# Substitutions in a nanobody against an AsnC family transcriptional regulator

The target was an AsnC family transcriptional regulator from Alphaproteobacteria.

Target sequence: MLKDDLRRILLDRVRTANPATYKGLADHLGLKPPQTIHRVTEALETLMAEDAAAGRPLLAALCVSRLEPGLPARGFFVAAEALGLFSGAPDGPEASAFHARELQRALDFYRRPGPDAS

Starting nanobody, numbered sequentially along the chain: ELQLVESGGGLVQAGGSLTVSCAASGFLASTDNVGWSRQAPGKERELVAGIIGPSLLIYADTVKGRFTISRDNAKNTLYLQMNSLKPEDTAMYYCARITALGWDLNDYAYWGQGTQVTVSG

A model of the two together, with the target as the first chain:
């Protein structure tokens, strides 16, 4: 349920190229302490596994620690490594390149026009 | 219901070593991601070490080479071996279930009371 709500939110945001912070997602979902970030990251990891299994780009690539410079938490790369999608240091140029490619894949894949796109 | 009890903290001289333990009771699957976090006075909580899946170990840059995380699934216990301790390692140490994604995202969920480690110069 929480992961389904999160997927819907991220689908809306990716269609407008509108990155989300982990805290912003917790707030949007109406989560209250304790463990709000933990609950978001559990749901995001489930989404990552579902996307990976389906061969879809990772919607979680739209999630960032801060809107500027718009980089994900280092844990995004650890989670991607656990899924077999990434290998390398989570704070190096390989990680940055992986994230940039995955974000572009997600924007291309999920931003397909729909009835409410103008 | 999962309960986590940290122990083994104490006062130690800089350069010394200490091992803290976390005993789990209730359901903690051997494949659950687990880790240690710490919170120093006036600072935000930070994850310092984790075990992701069966064998992927992660460490904060500030503790790499000095700290070793391990788990004993038969005893349902998580360990943090801390060597070459510095005054900056002084903190309350907590264990928890973690996510790989959120391991360095200042997660404020507290599952136990923690164990105090104090490193004097």
């Amino acid at each position: 349920m929480l992961k389904d709500d999160l997927r819907r939110i991220l689908l809306d945001r990716v269609r407008t190229a509108n990155p989300a912070t982990y805290k912003g997602l917790a707030d949007h979902l109406g989560l209250k302490p304790p463990q709000t970030i933990h609950r978001v990251t559990e749901a995001l990891e489930t989404l990552m596994a579902e996307d990976a299994a389906a061969g879809r780009p990772l919607l979680a690539a739209l999630c960032v620690s801060r809107l500027e410079p718009g980089l994900p938490a280092r844990g995004f790369f650890v989670a991607a490594e656990a899924l077999g999608l990434f290998s390398g240091a989570p704070d190096g140029p390989e990680a940055s390149a992986f994230h940039a490619r995955e974000l572009q894949r997600a924007l291309d894949f999920y931003r397909r026009p729909g009835p409410d796109a103008s | 219901e999962l309960q986590l009890v940290e122990s083994g903290g104490g006062l130690v001289q800089a350069g010394g070593s200490l091992t803290v333990s976390c005993a789990a009771s209730g359901f903690l699957a051997s494949t659950d991601n687990v880790g240690w976090s710490r919170q120093a006075p006036g600072k935000e909580r930070e994850l310092v070490a984790g075990i992701i899946g069966p064998s992927l170990l992660i460490y904060a840059d500030t503790v790499k080479g000095r700290f070793t995380i391990s788990r004993d699934n038969a005893k349902n216990t998580l360990y943090l071996q801390m060597n070459s301790l510095k005054p900056e390692d002084t903190a309350m140490y907590y264990c928890a279930r973690i996510t790989a994604l959120g391991w360095d995202l200042n997660d404020y969920a507290y599952w136990g009371q923690g164990t105090q480690v104090t490193v004097s110069g």

All structures and effects on binding were computed predictions, not measurements.

## Round 1: L101Q

In the L101Q variant, the predicted interaction with the target was preserved. Leu101, in the binder's CDR3, had rested against target residues Tyr22, Thr41, Leu44 and Glu45, with a backbone hydrogen bond to Glu45. Glutamine kept that bond, added hydrogen bonds to Tyr22 and Glu45, and traded Leu44 for Gly75 and Phe76. The new polar contacts may have offset the loss of a hydrophobic side chain. The starting design remained the parent.

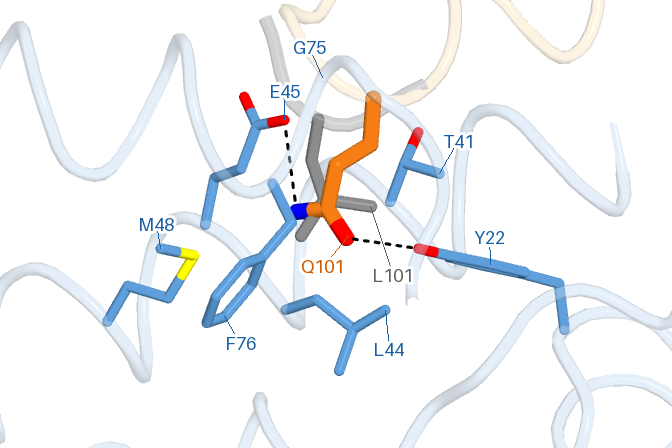
L101Q near target Tyr22, Leu44 and Glu45, with the old side chain gray, the new one orange and target residues blue. Only one of the repeated predictions is pictured each time, with dashes for its possible hydrogen bonds; only those that persist from model to model count as bonds in the text.

## Round 2: R97N

The R97N variant's modelled grip on the target was no tighter or looser than before. Arg97 in CDR3 only grazed the target's His38 and Glu42, and the shorter asparagine just brushed His38. The arginine apparently contributed little in this parent, which was kept.

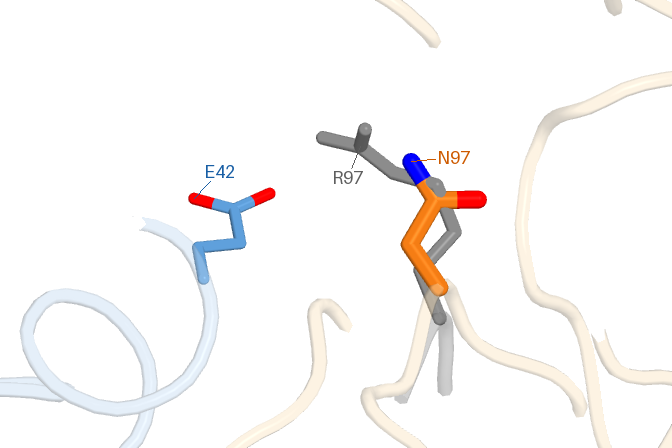
R97N beside target Glu42.

## Round 3: G102Y

The short version for G102Y: much worse predicted binding. Gly102 in CDR3 had lain just within reach of the target's Thr41, and with tyrosine there the binder could not be placed reliably. Glycine fits tight spaces and allows unusual backbone angles, either of which may have mattered. Gly102 stayed.

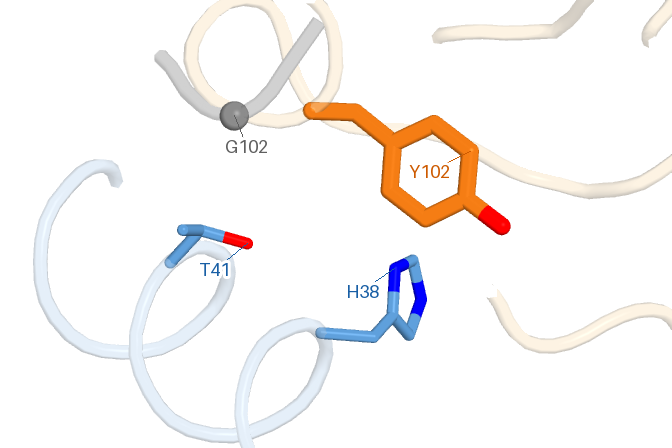
G102Y with target His38 and Thr41.

## Round 4: L56I

The predicted binding outcome for L56I, compared with the parent, was a gain. Leu56 in CDR2 had leaned on Glu81 in a target helix, whereas isoleucine reached Ala82 as well. The binder's Leu101 also picked up target Phe76. Isoleucine is the same size as leucine but branches closer to the backbone, a shape that may have suited the helix surface better. This variant became the parent.

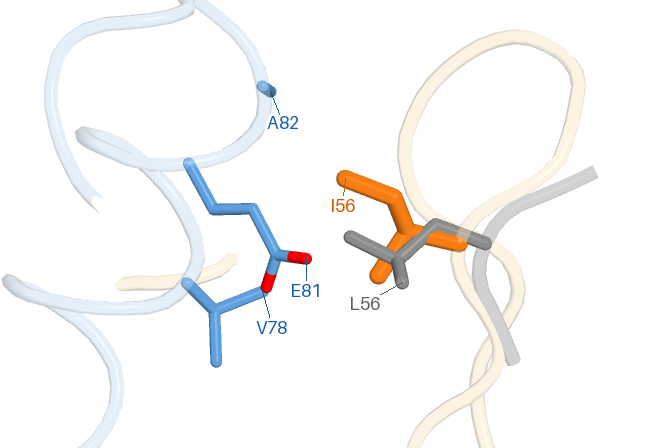
L56I with target Val78, Glu81 and Ala82.

## Round 5: I56R

Relative to the parent, I56R made the computed interaction weaker. Arginine formed a salt bridge with the target's Glu81 and touched Val78, but gave up isoleucine's packing against Glu81 and Ala82. Charged groups must shed water to pair up, so the bridge may not have repaid the lost fit. Ile56 was retained.

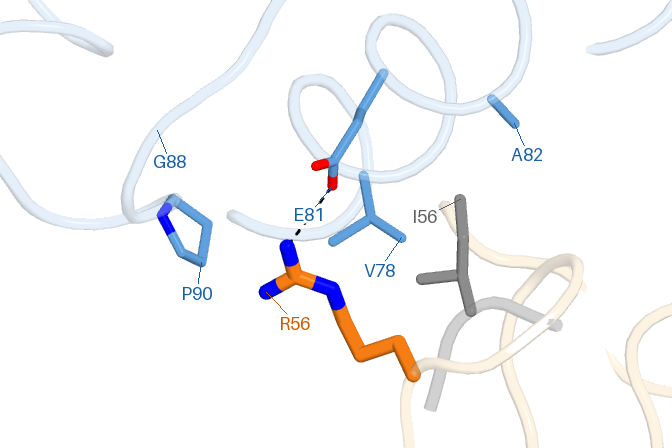
I56R among target Val78, Glu81 and Ala82.

## Round 6: I58L

In the I58L variant, the modelled interaction was strengthened. Both side chains at this CDR2 position lay against the target's Val78, so the local contact did not explain the gain. Elsewhere, binder Ile56 now reached target Val78 and binder Ala100 reached target Gly75, suggesting that the surrounding interface had settled more closely. I58L was carried forward with L56I.

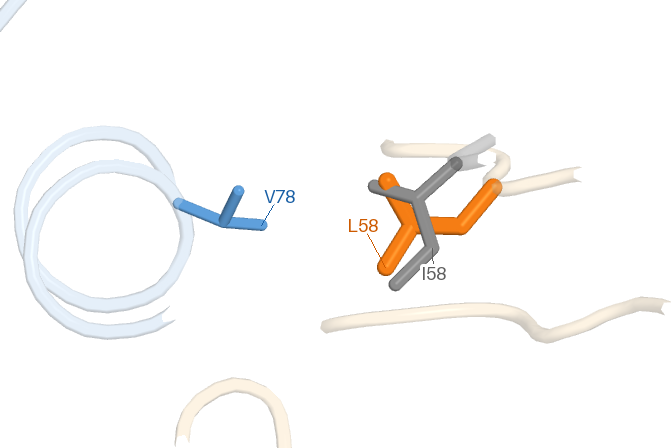
I58L beside target Val78.

## Round 7: I56Y

The I56Y variant's predicted grip was far looser than before. Tyrosine met the same target residues as isoleucine: Val78, Glu81 and Ala82. However, the binder's Ile52 lost target Val78, and its Ala100 lost target Gly75. The large ring probably held its neighbors away from the helix while keeping its own contacts. The parent was unchanged.

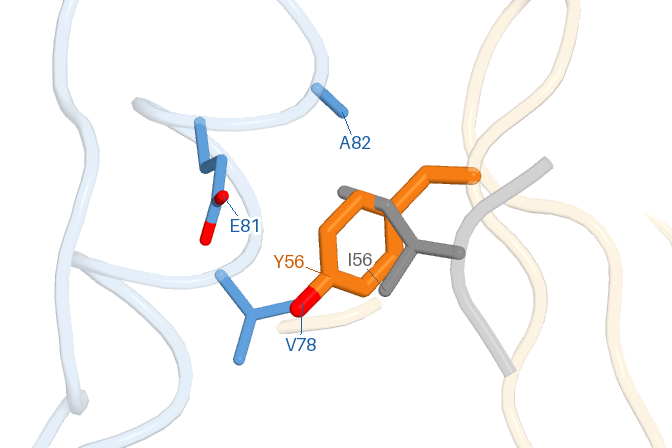
I56Y with target Val78, Glu81 and Ala82.

## Round 8: G102K

For G102K, the short version was much worse expected binding. Where glycine had skimmed the target's Thr41, lysine left no trustworthy model of the complex. A flexible, charged side chain had now fared as poorly as an aromatic one, which pointed to limited space or a need for glycine's backbone freedom. Lysine was not adopted.

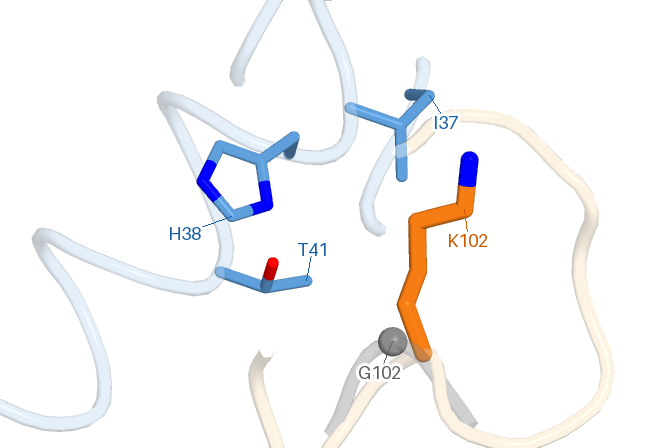
G102K near target Ile37, His38 and Thr41.

## Round 9: I56L/G102A

Set against the parent, I56L/G102A brought a large loss in predicted binding. Leu56 kept the target's Glu81 but let go of Val78 and Ala82, while Ala102, like glycine, hardly met Thr41. Binder Leu101 exchanged target Tyr22 for Met48 and Ala79, and binder Ala100 lost target Gly75. Even a methyl group at 102 may have shifted CDR3, but leucine had already fared worse than isoleucine at 56, so the blame could not be apportioned. Neither substitution was kept.

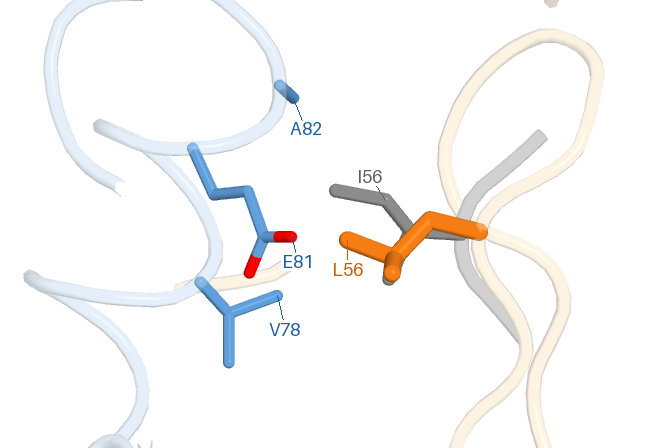
The I56L substitution with target Val78, Glu81 and Ala82.

## Round 10: L105F/D107S

Relative to the parent, L105F/D107S in CDR3 made the predicted interaction stronger. Phe105 covered the target's Tyr22 and Ile37, as leucine had. In the parent, Asp107 had touched target Ile37 and hydrogen-bonded to its backbone. Serine bonded to the backbone of His38 instead and nestled against both residues. A small, neutral hydroxyl may have fitted this stretch of helix better than a carboxylate, although this round alone could not credit either substitution. Both entered the parent.

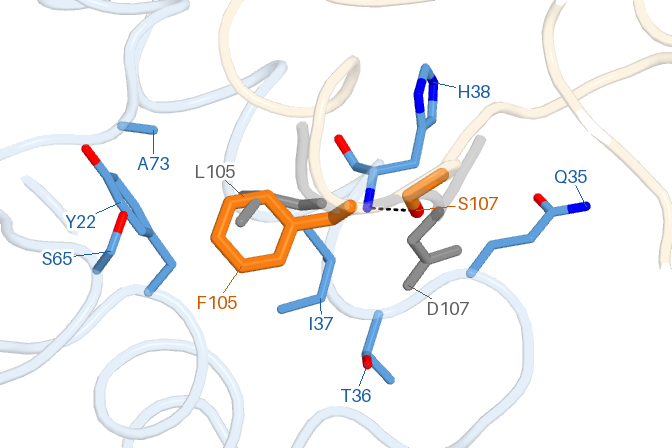
L105F/D107S with target Tyr22, Ile37 and His38.

## Round 11: F105L

In the F105L variant, the computed interaction was preserved. Leucine made the same contacts as phenylalanine, with the target's Tyr22 and Ile37. Because this reversal left Ser107 in place, it suggested that D107S had supplied most of the preceding gain and that either hydrophobic residue served at 105. The parent kept Phe105.

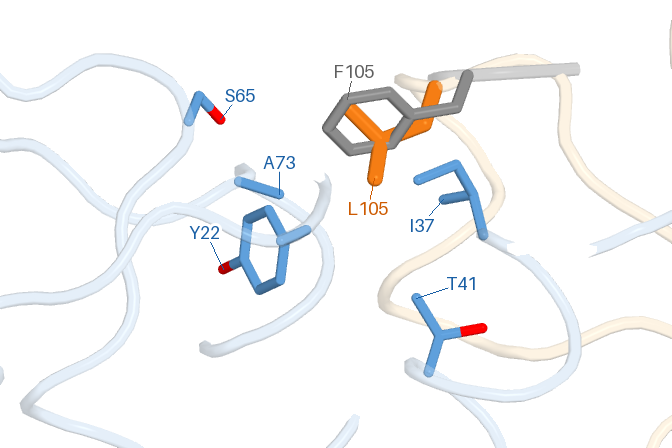
F105L near target Tyr22 and Ile37.

## Round 12: L101Y

The L101Y variant's modelled hold on the target was looser than before. Tyrosine retained most of leucine's packing and reached the target's Ala73, but lost Leu44 and the backbone hydrogen bond to Glu45. Binder Asp104 also exchanged its salt bridge with target Arg74 for packing and a bond to that residue's backbone. Since the slimmer glutamine had been tolerated earlier, bulk seemed a likelier problem than polarity. Leu101 stayed.

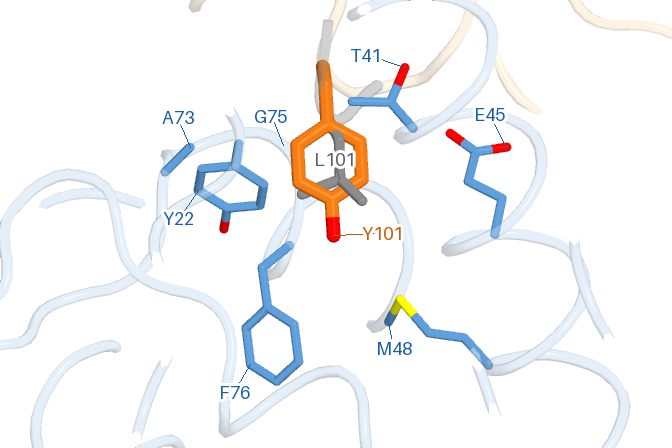
L101Y among target Tyr22, Thr41, Glu45 and Ala73.

## Round 13: T99S

The short version for T99S: likely worse binding, as modelled. Thr99 in CDR3 had hydrogen-bonded to the target's Thr41 while fitting against Thr41, Glu42 and Glu45. Serine preserved the bond but no longer reached either glutamate. The two residues differ only by a methyl group, so its packing probably accounted for the difference. Thr99 was retained.

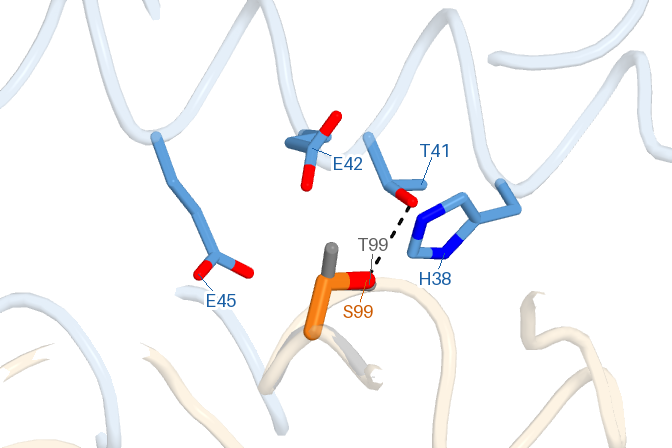
T99S with target Thr41, Glu42 and Glu45.

## Round 14: F105I/S107F

The computed binding outcome for F105I/S107F was a large loss against the parent. Ile105 still met the target's Tyr22 and Ile37. Phe107 lay against Ile37 and His38 but had no hydroxyl to bond with the His38 backbone. Binder Leu58 regained contact with target Val78, but the salt bridges from binder Arg97 to target Glu42 and binder Asp104 to target Arg74 disappeared. A ring in place of the small serine may have displaced CDR3, though isoleucine could have contributed too. The pair was dropped.

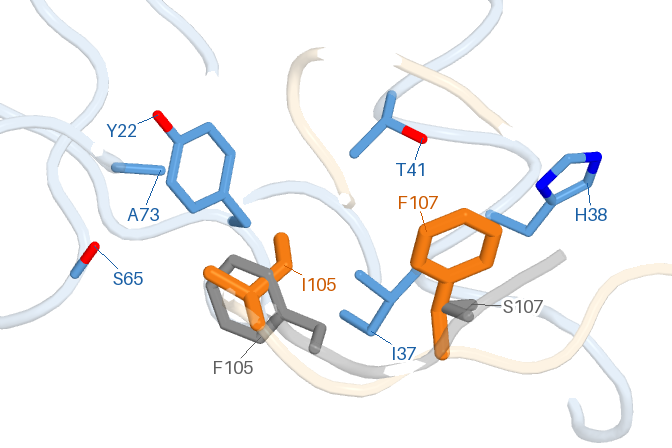
F105I/S107F near target Tyr22, Ile37 and His38.

## Round 15: D104R

Compared with the parent, D104R made the predicted interaction weaker. Asp104 in CDR3 had formed a salt bridge with the target's Arg74, whereas arginine made only glancing contact with target Leu67. Reversing the charge removed an attraction and may have added a repulsion. Asp104 remained.

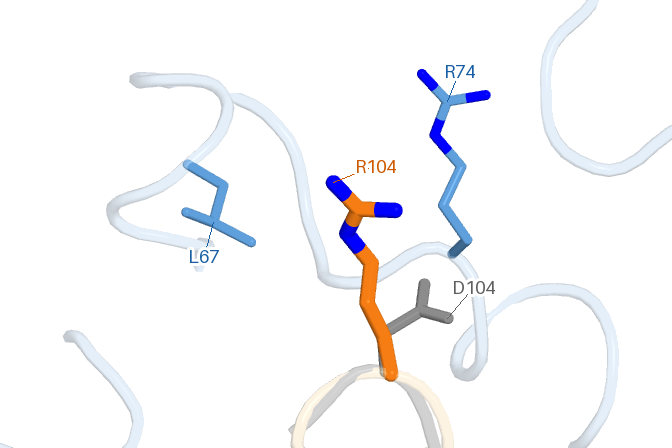
D104R with target Leu67 and Arg74.

## Round 16: A100Y/L101T

In the A100Y/L101T variant, the predicted interaction was greatly weakened. Both original CDR3 residues had made backbone hydrogen bonds to the target's Glu45, with Ala100 tucked against target Gly75, Val78 and Ala79. The variant had no dependable bound arrangement from which to read new contacts. Tyrosine may have been too large, threonine too short, or both. Neither was carried forward.

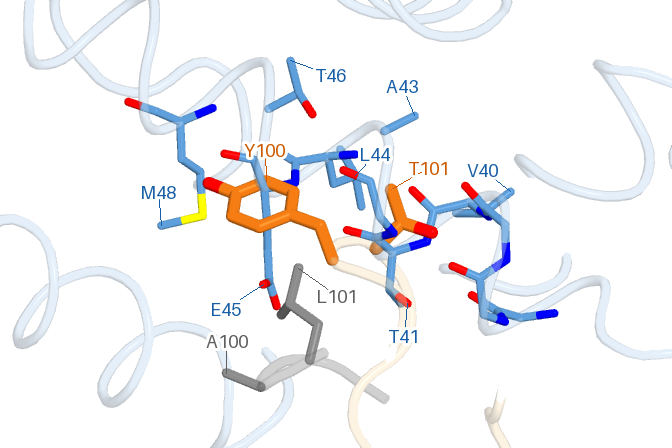
A100Y/L101T laid onto the parent's pose, with target Thr41, Leu44, Glu45 and Met48.

## Round 17: L57T

The L57T variant's expected grip was no tighter or looser than before. Although position 57 lay between two influential CDR2 sites, neither leucine nor threonine made lasting contact with the target, which probably explained the indifference. The parent stood.

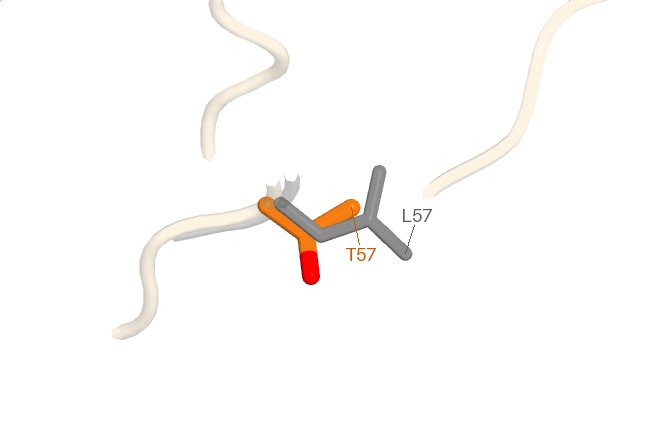
L57T, with no target residue close enough to be drawn.

## The final design

The best design was the parent established in round 10, carrying L56I/I58L/L105F/D107S. Its predicted binding was far better than that of the start, and its interface was modelled with confidence.

Final sequence: ELQLVESGGGLVQAGGSLTVSCAASGFLASTDNVGWSRQAPGKERELVAGIIGPSILLYADTVKGRFTISRDNAKNTLYLQMNSLKPEDTAMYYCARITALGWDFNSYAYWGQGTQVTVSG

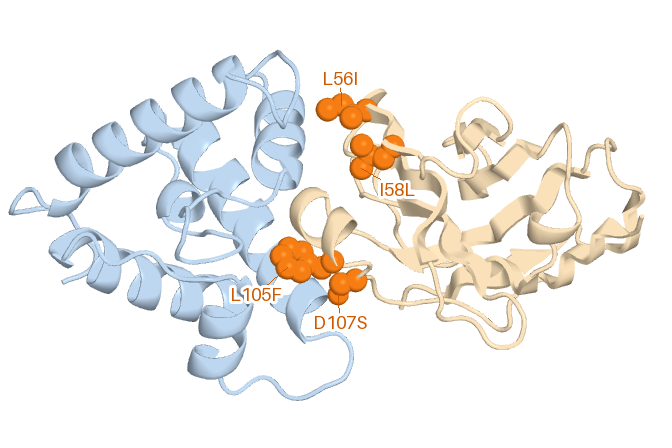
The whole final complex, with the target pale blue, the binder pale orange and the side chains that differ from the start as orange spheres.

## What this target wants from a binder

The predictions favored a closely fitted CDR3 against the target helix bearing Thr41 and Glu45. Binder Thr99 supplied both a hydroxyl and a methyl group, while the small Ala100 and medium-sized Leu101 combined packing with backbone bonds to Glu45. Glutamine also served at 101. Further along the loop, the preferred residues were glycine at 102, an acidic residue at 104 facing target Arg74, leucine or phenylalanine at 105 over target Tyr22 and Ile37, and serine at 107 to bond with the backbone of target His38.

In CDR2, the models preferred isoleucine at 56, against target Val78, Glu81 and Ala82, and leucine at 58, whose benefit may have been indirect. Position 57 accepted either residue tried. Binder Arg97 paired with target Glu42 in the final complex, although it had been replaceable in the starting design.

The predictions disfavored tyrosine at 56, 101 or 102, a positive charge at 56, 102 or 104, and trimming Thr99 to serine. Aromatic rings at 100 and 107 and alanine at 102 also looked unfavorable, though each was tried only alongside another substitution. Overall, the modelled interface rewarded small refinements of shape over added bulk.